# Nanobody mutants against the molybdopterin synthase sulfur carrier subunit

The target is the molybdopterin synthase sulfur carrier subunit from a Chloroflexota bacterium.

Target sequence: MRIKVRGFLTVREVLGGPKELTLEMNEATIAGLLRELSIQFGESFEKMFFDPESGVVNGQVAILVNGRHHSHLPDGLNTVLKDGDDVALFPPIAGG

Starting nanobody, numbered sequentially: EVQLVESGGGLVQAGGSLRLSCVASGIPLSLSILAWYRQPPGNERDWVATIALEEPWYADSVKGRFTVSRDNAKNTLYLQMNSLEPEDTATYYCWDFFRKIWGQGTLVTVSS

Backbone model:
Amino acid sequence: MRIKVRGFLTVREVLGGPKELTLEMNEATIAGLLRELSIQFGESFEKMFFDPESGVVNGQVAILVNGRHHSHLPDGLNTVLKDGDDVALFPPIAGG
Amino acid sequence: EVQLVESGGGLVQAGGSLRLSCVASGIPLSLSILAWYRQPPGNERDWVATIALEEPWYADSVKGRFTVSRDNAKNTLYLQMNSLEPEDTATYYCWDFFRKIWGQGTLVTVSS
């Protein structure tokens, strides 16, 4: 399946600059997509989206699937993505 | 403290229009991702629309009829609702993604 991934603000730079990219995956949850992006884009992505000690997804980022926040989806980060899904990624809110 | 207050609801005939407002205090909306949800009487809260920066998303049921926007100078989120149908009857809420807070809601009733 093909997933559209859009990084906003500083996430766009971490994903190499394009406004959006298409990720080809067989089956994936939101969490699986984030892990795949960490593999492809390295430590800069990993540090932004995951706690380096625990590996838990950073609670301060925003992850939208087709405009809906993952916490408002019944399965949260375990939500199974579908072909053509639009995943928007936002960095943590900067205080300063 | 951070608050979201919705307004602009009311009774309207099918085919009519309303514009809802959500005024934020305690946060600049320019730094937020915002959404409209609605809860029909006796039903669960459903997603309506999201706006992040200048990028909007819409539920299929409202696409082409509703427009989400914001005015950063007034710290206000808007939902322009056109071609209203009785099934649009609900209490409408705004939601801030980062602070995870709801407004108190504004009732929209669409009569046939």
């Amino acid at each position: 399946m093909r997933i559209k991934v859009r990084g906003f603000l500083t996430v766009r730079e971490v994903l190499g600059g394009p406004k959006e990219l298409t990720l080809e995956m067989n089956e994936a949850t939101i969490a699986g997509l984030l892990r795949e992006l960490s593999i492809q884009f390295g430590e800069s992505f990993e540090k932004m989206f995951f706690d380096p000690e625990s590996g838990v997804v950073n609670g301060q980022v925003a992850i939208l699937v087709n405009g809906r926040h993952h916490s408002h989806l019944p399965d949260g980060l375990n939500t199974v993505l579908k072909d053509g899904d639009d995943v928007a990624l936002f960095p943590p809110i900067a205080g300063g | 403290e951070v608050q979201l207050v919705e307004s602009g609801g009311g009774l309207v005939q099918a085919g009519g229009s309303l514009r809802l407002s959500c005024v934020a205090s305690g946060i600049p909306l320019s730094l937020s991702i915002l959404a409209w949800y609605r809860q029909p009487p006796g039903n669960e809260r459903d997603w309506v629309a999201t706006i992040a920066l200048e990028e909007p998303w819409y539920a299929d049921s409202v696409k082409g009829r509703f427009t989400v926007s914001r005015d950063n100078a007034k710290n206000t989120l808007y939902l322009q609702m056109n071609s209203l149908e009785p099934e649009d009857t609900a209490t409408y809420y705004c939601w801030d993604f980062f602070r995870k807070i709801w407004g108190q809601g504004t009732l929209v009733t669409v009569s046939s």

All structures and binding changes here are computed predictions, not experimental observations.

## Mutant 1

Q: How does F97R, in the binder's CDR3, compare with the start?

A: It ranks higher and becomes the running best. The phenylalanine lay against target L64 and H69. Arginine instead hydrogen-bonds to the backbone of target Q60 and P91 and touches I93, while binder F98 leaves target A62. This spot may suit a polar side chain better than a ring.

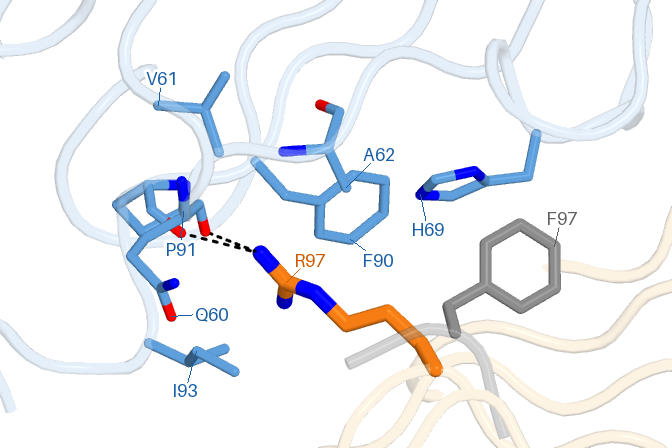
F97R near target Q60, H69, P91 and I93, with the old side chain gray, the new one orange and target residues blue. Throughout, dashed lines are the polar contacts of just the one model drawn; the discussion ignores those that don't recur across predictions.

## Mutant 2

Q: What happens with I33L+R97E+F98N?

A: The mutant is predicted to bind worse. In CDR1, L33 keeps target F90 but loses L64. E97 trades the backbone bonds for a hydrogen bond to target H69, which binder W95 no longer touches, and N98 only grazes target I93. Thinner hydrophobic contact may be responsible, but no swap is isolated.

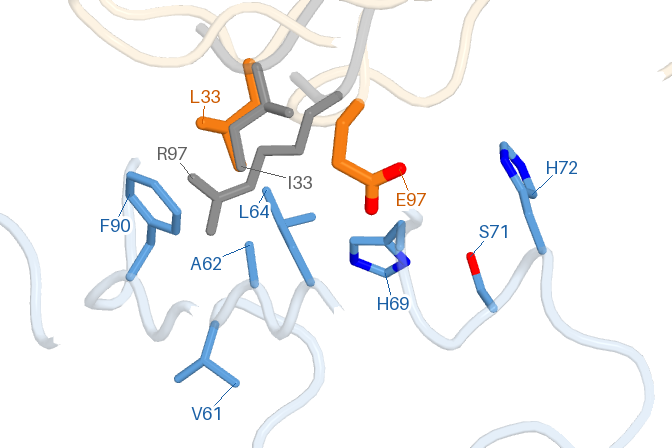
R97E and I33L with target L64, H69 and F90.

## Mutant 3

Q: What does A52G do in CDR2?

A: It ranks far lower, and no reliable complex emerges. The alanine's methyl group rested on target F90. Glycine removes it and makes the backbone more flexible, and either effect could unsettle the loop.

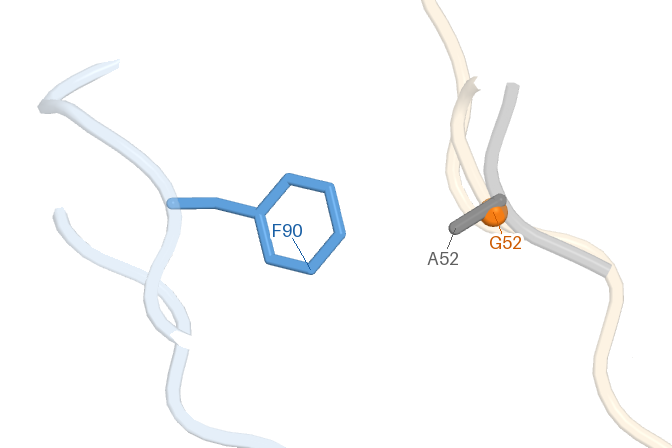
A52G beside target F90, with the mutant laid onto the earlier design's pose.

## Mutant 4

Q: How does W95S fare in CDR3?

A: It is inferior by the score. Tryptophan covered target H69 and H72, whereas serine makes no lasting contact. Binder R97 also loses its bonds to the target backbone, so the large ring may both cover the histidines and position the loop.

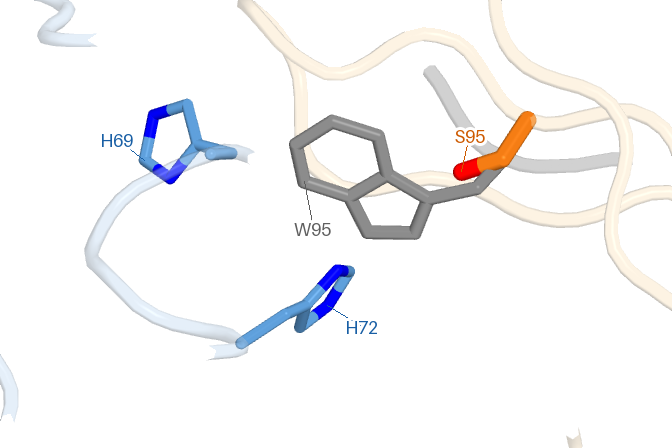
W95S with target H69 and H72.

## Mutant 5

Q: Where does I33M+W95G+K100R rank?

A: Far lower, with no trustworthy placement on the target. The swaps replace the branched side chain against target L64 and F90, remove the ring against H69 and H72, and alter a lysine that only brushed G59. Losing W95 plausibly contributes, given mutant 4.

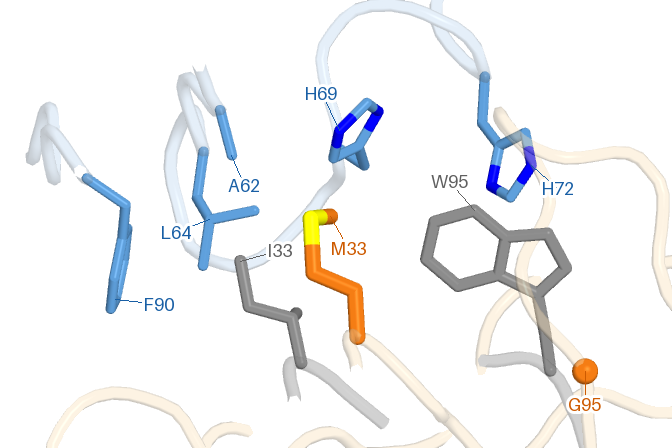
I33M and W95G near target L64, H69, H72 and F90, with the mutant laid onto the earlier design's pose.

## Mutant 6

Q: What is the effect of L29V+R97E+F98Q?

A: Predicted binding is far worse. As in mutant 2, E97 gives up the backbone bonds for target H69, and binder W95 loses that histidine. Q98 still meets target I93, and binder position 29 has no regular contact in either form. The contacts do not explain why the drop is so large.

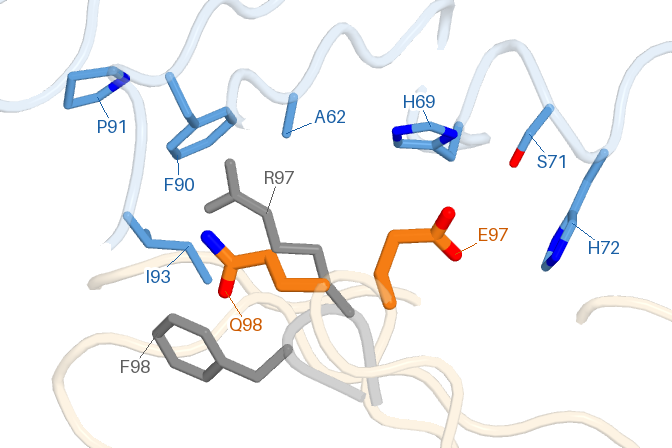
R97E and F98Q with target H69, P91 and I93.

## Mutant 7

Q: How does T50P+L53R+F98L compare?

A: It ranks far lower, and its pose is uncertain. Proline cannot supply the hydrogen bond that binder T50 made to the backbone of target G67. Arginine puts a charge where leucine met target F8 and L9, and L98 replaces the ring against I93. Any of these could contribute.

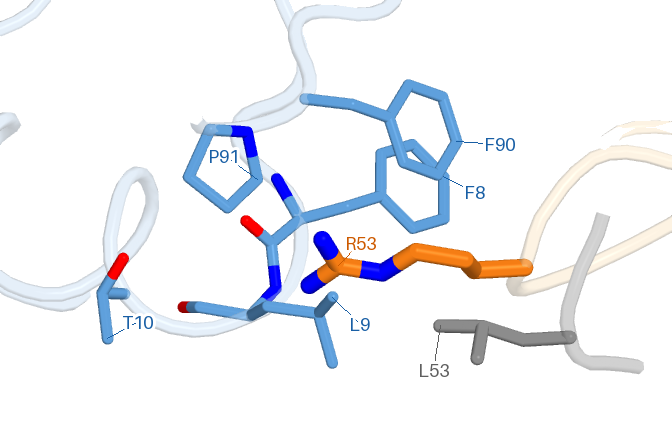
L53R near target F8, L9 and F90, with the mutant laid onto the earlier design's pose.

## Mutant 8

Q: What comes of L53V+W95R+R97Y?

A: The mutant ranks lower. The shorter V53 loses target L9 and only skims F8 and F90. R95 hydrogen-bonds to target H72, while Y97 abandons the backbone bonds to lie against H69 and H72. A ring still covers the histidines, but that apparently does not offset the combined losses.

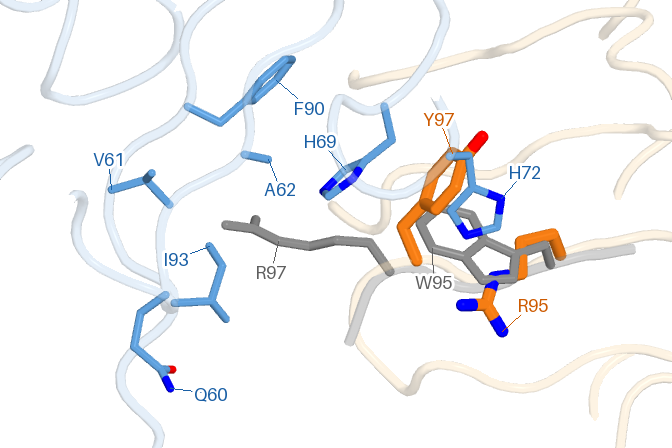
R97Y and W95R with target Q60, H69 and H72.

## Mutant 9

Q: How does E55Q+W57F+F98W fare?

A: It is far inferior by the score. In CDR2, Q55 reduces a salt bridge with target R6 to a neutral hydrogen bond. F57 keeps target N66 and G67 but loses L64 and A88 and, lacking the indole NH, the bond to D86. W98 still touches target I93, so the CDR2 swaps are the likelier causes.

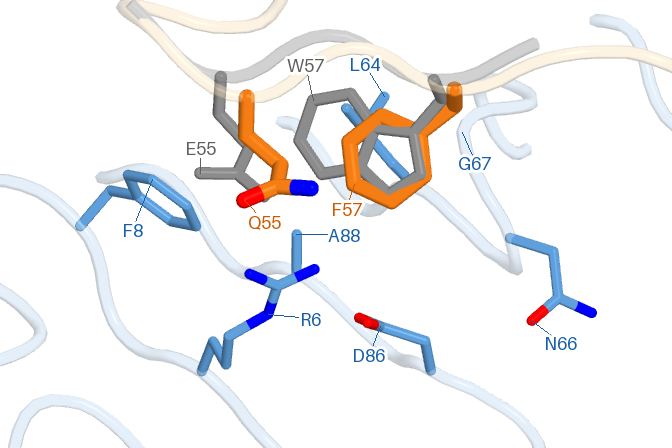
W57F and E55Q with target R6, L64, N66, D86 and A88.

## Mutant 10

Q: What does L53Y do?

A: It ranks about level, and the running best stays. Leucine touched target F8 and L9, while tyrosine touches L9 and F90. This hydrophobic patch seems to accept either side chain.

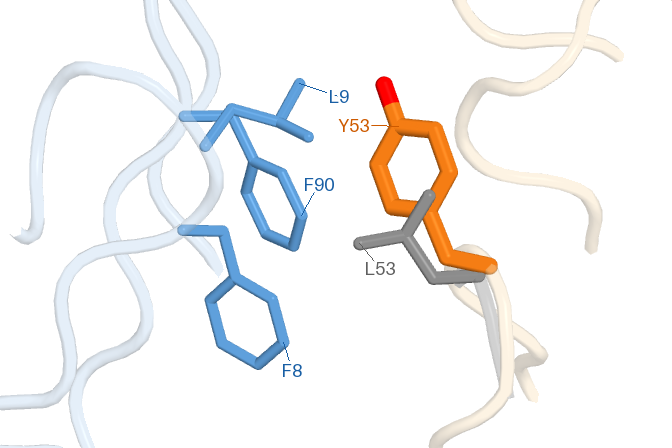
L53Y with target F8, L9 and F90.

## Mutant 11

Q: What is the result of I33F?

A: The mutant is predicted to bind far worse. Phenylalanine keeps target L64 and F90 and adds A62 and H69, and binder R97 gains a bond to the backbone of target V61. Added contact does not account for the drop. The ring may crowd a space that isoleucine fits.

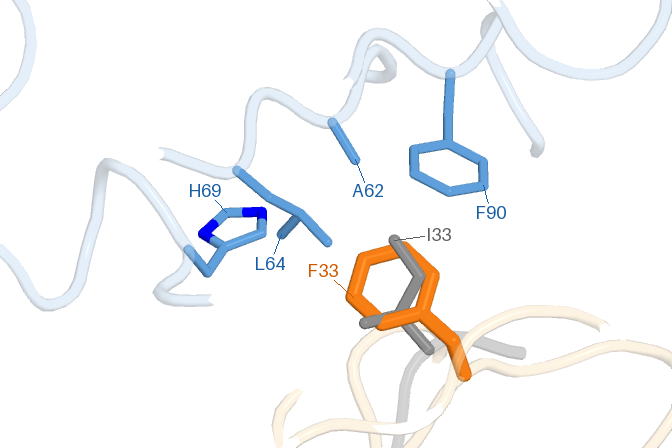
I33F with target A62, L64, H69 and F90.

## Mutant 12

Q: How does I33Y compare with the running best?

A: It ranks far lower and yields no dependable pose. Tyrosine brings bulk and a hydroxyl to isoleucine's place against target L64 and F90. Both aromatic swaps here suggest limited room.

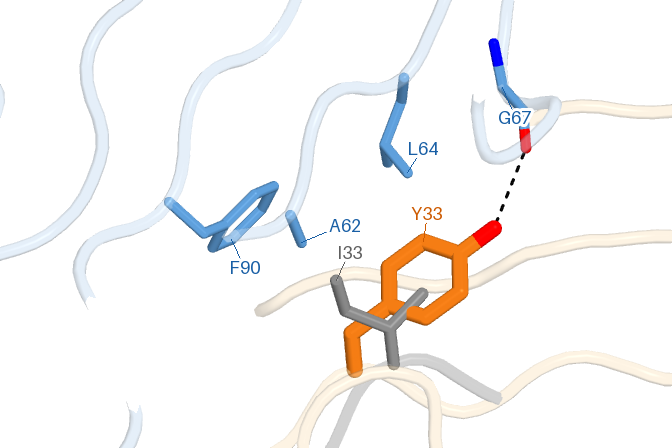
I33Y with target A62, L64 and F90.

## Mutant 13

Q: What happens with W57N+W95H+R97I?

A: It is far inferior by the score, with no credible complex. Binder W57 spanned target L64, N66, G67 and A88 and bonded to D86, while W95 covered H69 and H72. Both shrink, and isoleucine cannot make R97's side-chain hydrogen bonds. Losing both broad rings probably removes too much surface.

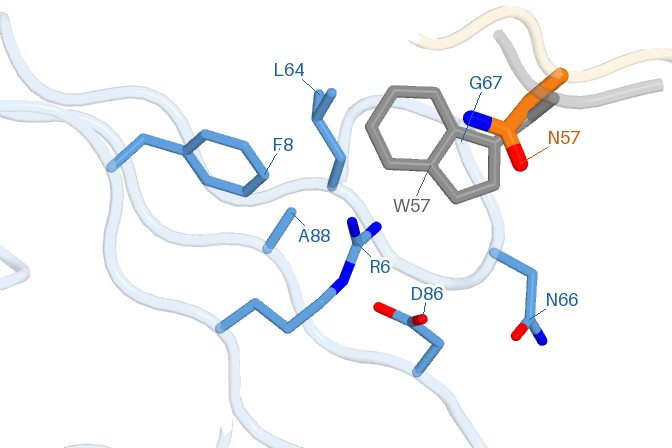
W57N with target L64, N66, G67, D86 and A88.

## Mutant 14

Q: Where does R97S rank?

A: Higher, making it the new running best. Serine gives up the bonds to target Q60 and P91 and the contact with I93, and only brushes H69. Binder W57 gains target F8. Arginine's bonds are evidently dispensable, and a small polar residue may let the surrounding interface settle better.

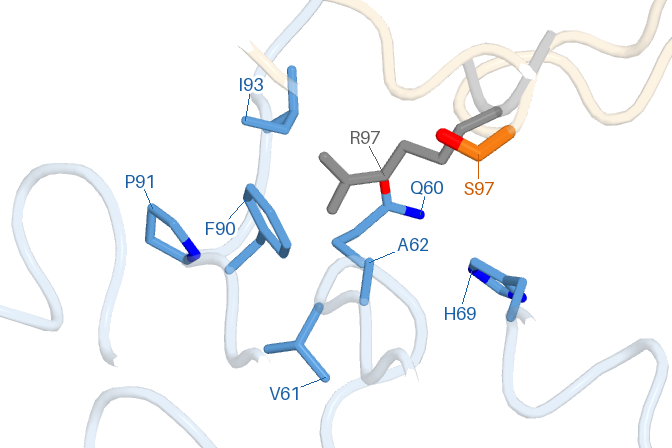
R97S with target Q60, H69, P91 and I93.

## Mutant 15

Q: What is the effect of P28T+S97Y+R99N?

A: The mutant is predicted to bind far worse. Y97 sits against target L64 and H69, as the original phenylalanine did, while binder I33 loses L64 and binder W57 loses target F8. N99 drops a faint contact with target G96, and binder position 28 stays uninvolved. The ring may displace I33, although its effect is not isolated.

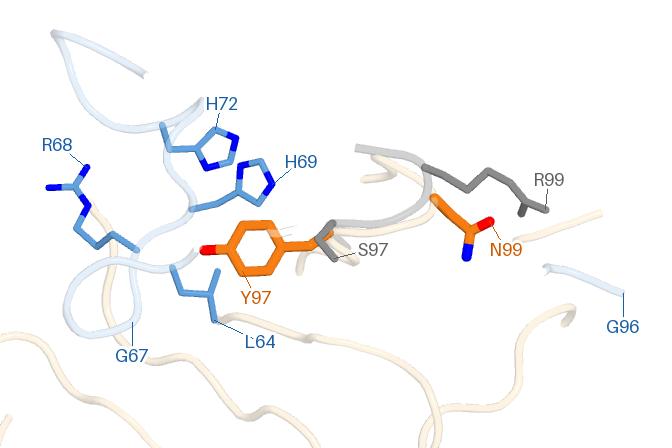
S97Y and R99N with target L64, H69 and G96.

## Mutant 16

Q: How does P28T+P56R+F98R fare?

A: It ranks higher and becomes the running best. R98 keeps target I93 but loses G95, and binder positions 28 and 56 make no consistent contact before or after. Binder K100 gains a hydrogen bond to the backbone of target G59 and binder L53 gains F90, while binder W57 leaves F8. The loops may sit slightly differently, but no single swap can take the credit.

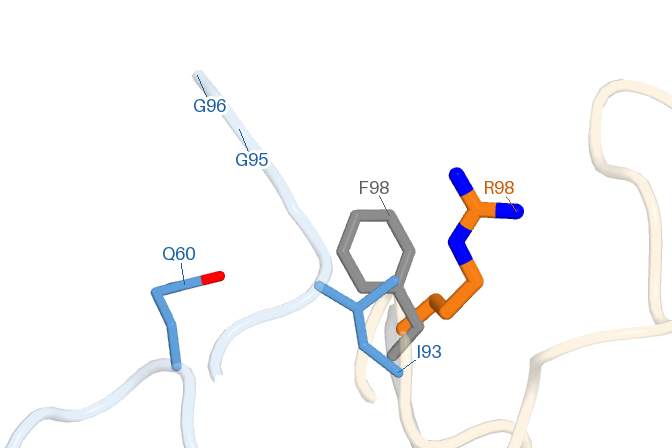
F98R with target Q60, I93, G95 and G96.

## What this target wants from a binder

Mutant 16 is the overall best. It carries P28T+P56R+F97S+F98R relative to the start, ranks far higher, and has a confidently predicted interface.

Final sequence: EVQLVESGGGLVQAGGSLRLSCVASGITLSLSILAWYRQPPGNERDWVATIALEERWYADSVKGRFTVSRDNAKNTLYLQMNSLEPEDTATYYCWDSRRKIWGQGTLVTVSS

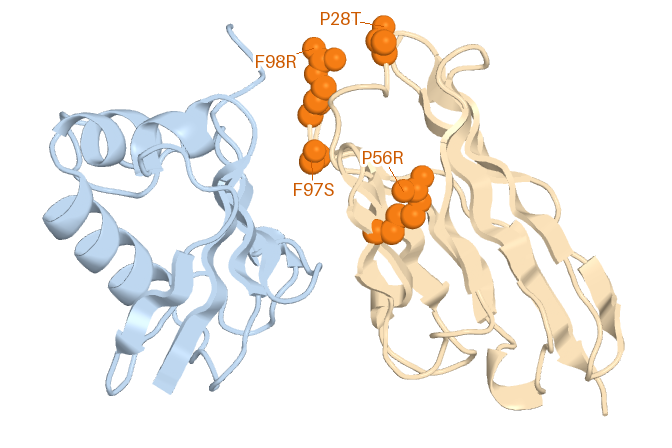
The final complex, with the target pale blue, the binder pale orange and the side chains that differ from the start as orange spheres.

The predictions favor close-fitting hydrophobic residues over the target's strand residues F8, L64 and F90. That means isoleucine at binder position 33, alanine at 52, and leucine or tyrosine at 53. They also favor tryptophan at binder position 95, against target H69 and H72, where binder framework residues Y37 and W102 join it at H72.

The best design keeps binder W57 across target L64, N66, G67 and A88 with its bond to D86, binder E55 paired with target R6, and binder T50 bonded to the G67 backbone. Mutants altering these rank far lower, though each contains several swaps.

At binder position 97, the predictions favor small, polar serine over arginine, and arginine over phenylalanine. Position 98 can hold arginine against target I93. They disfavor aromatic rings at binder positions 33 and 97, glycine at 52, and a small residue at 95. Extra contacts alone do not ensure better predicted binding.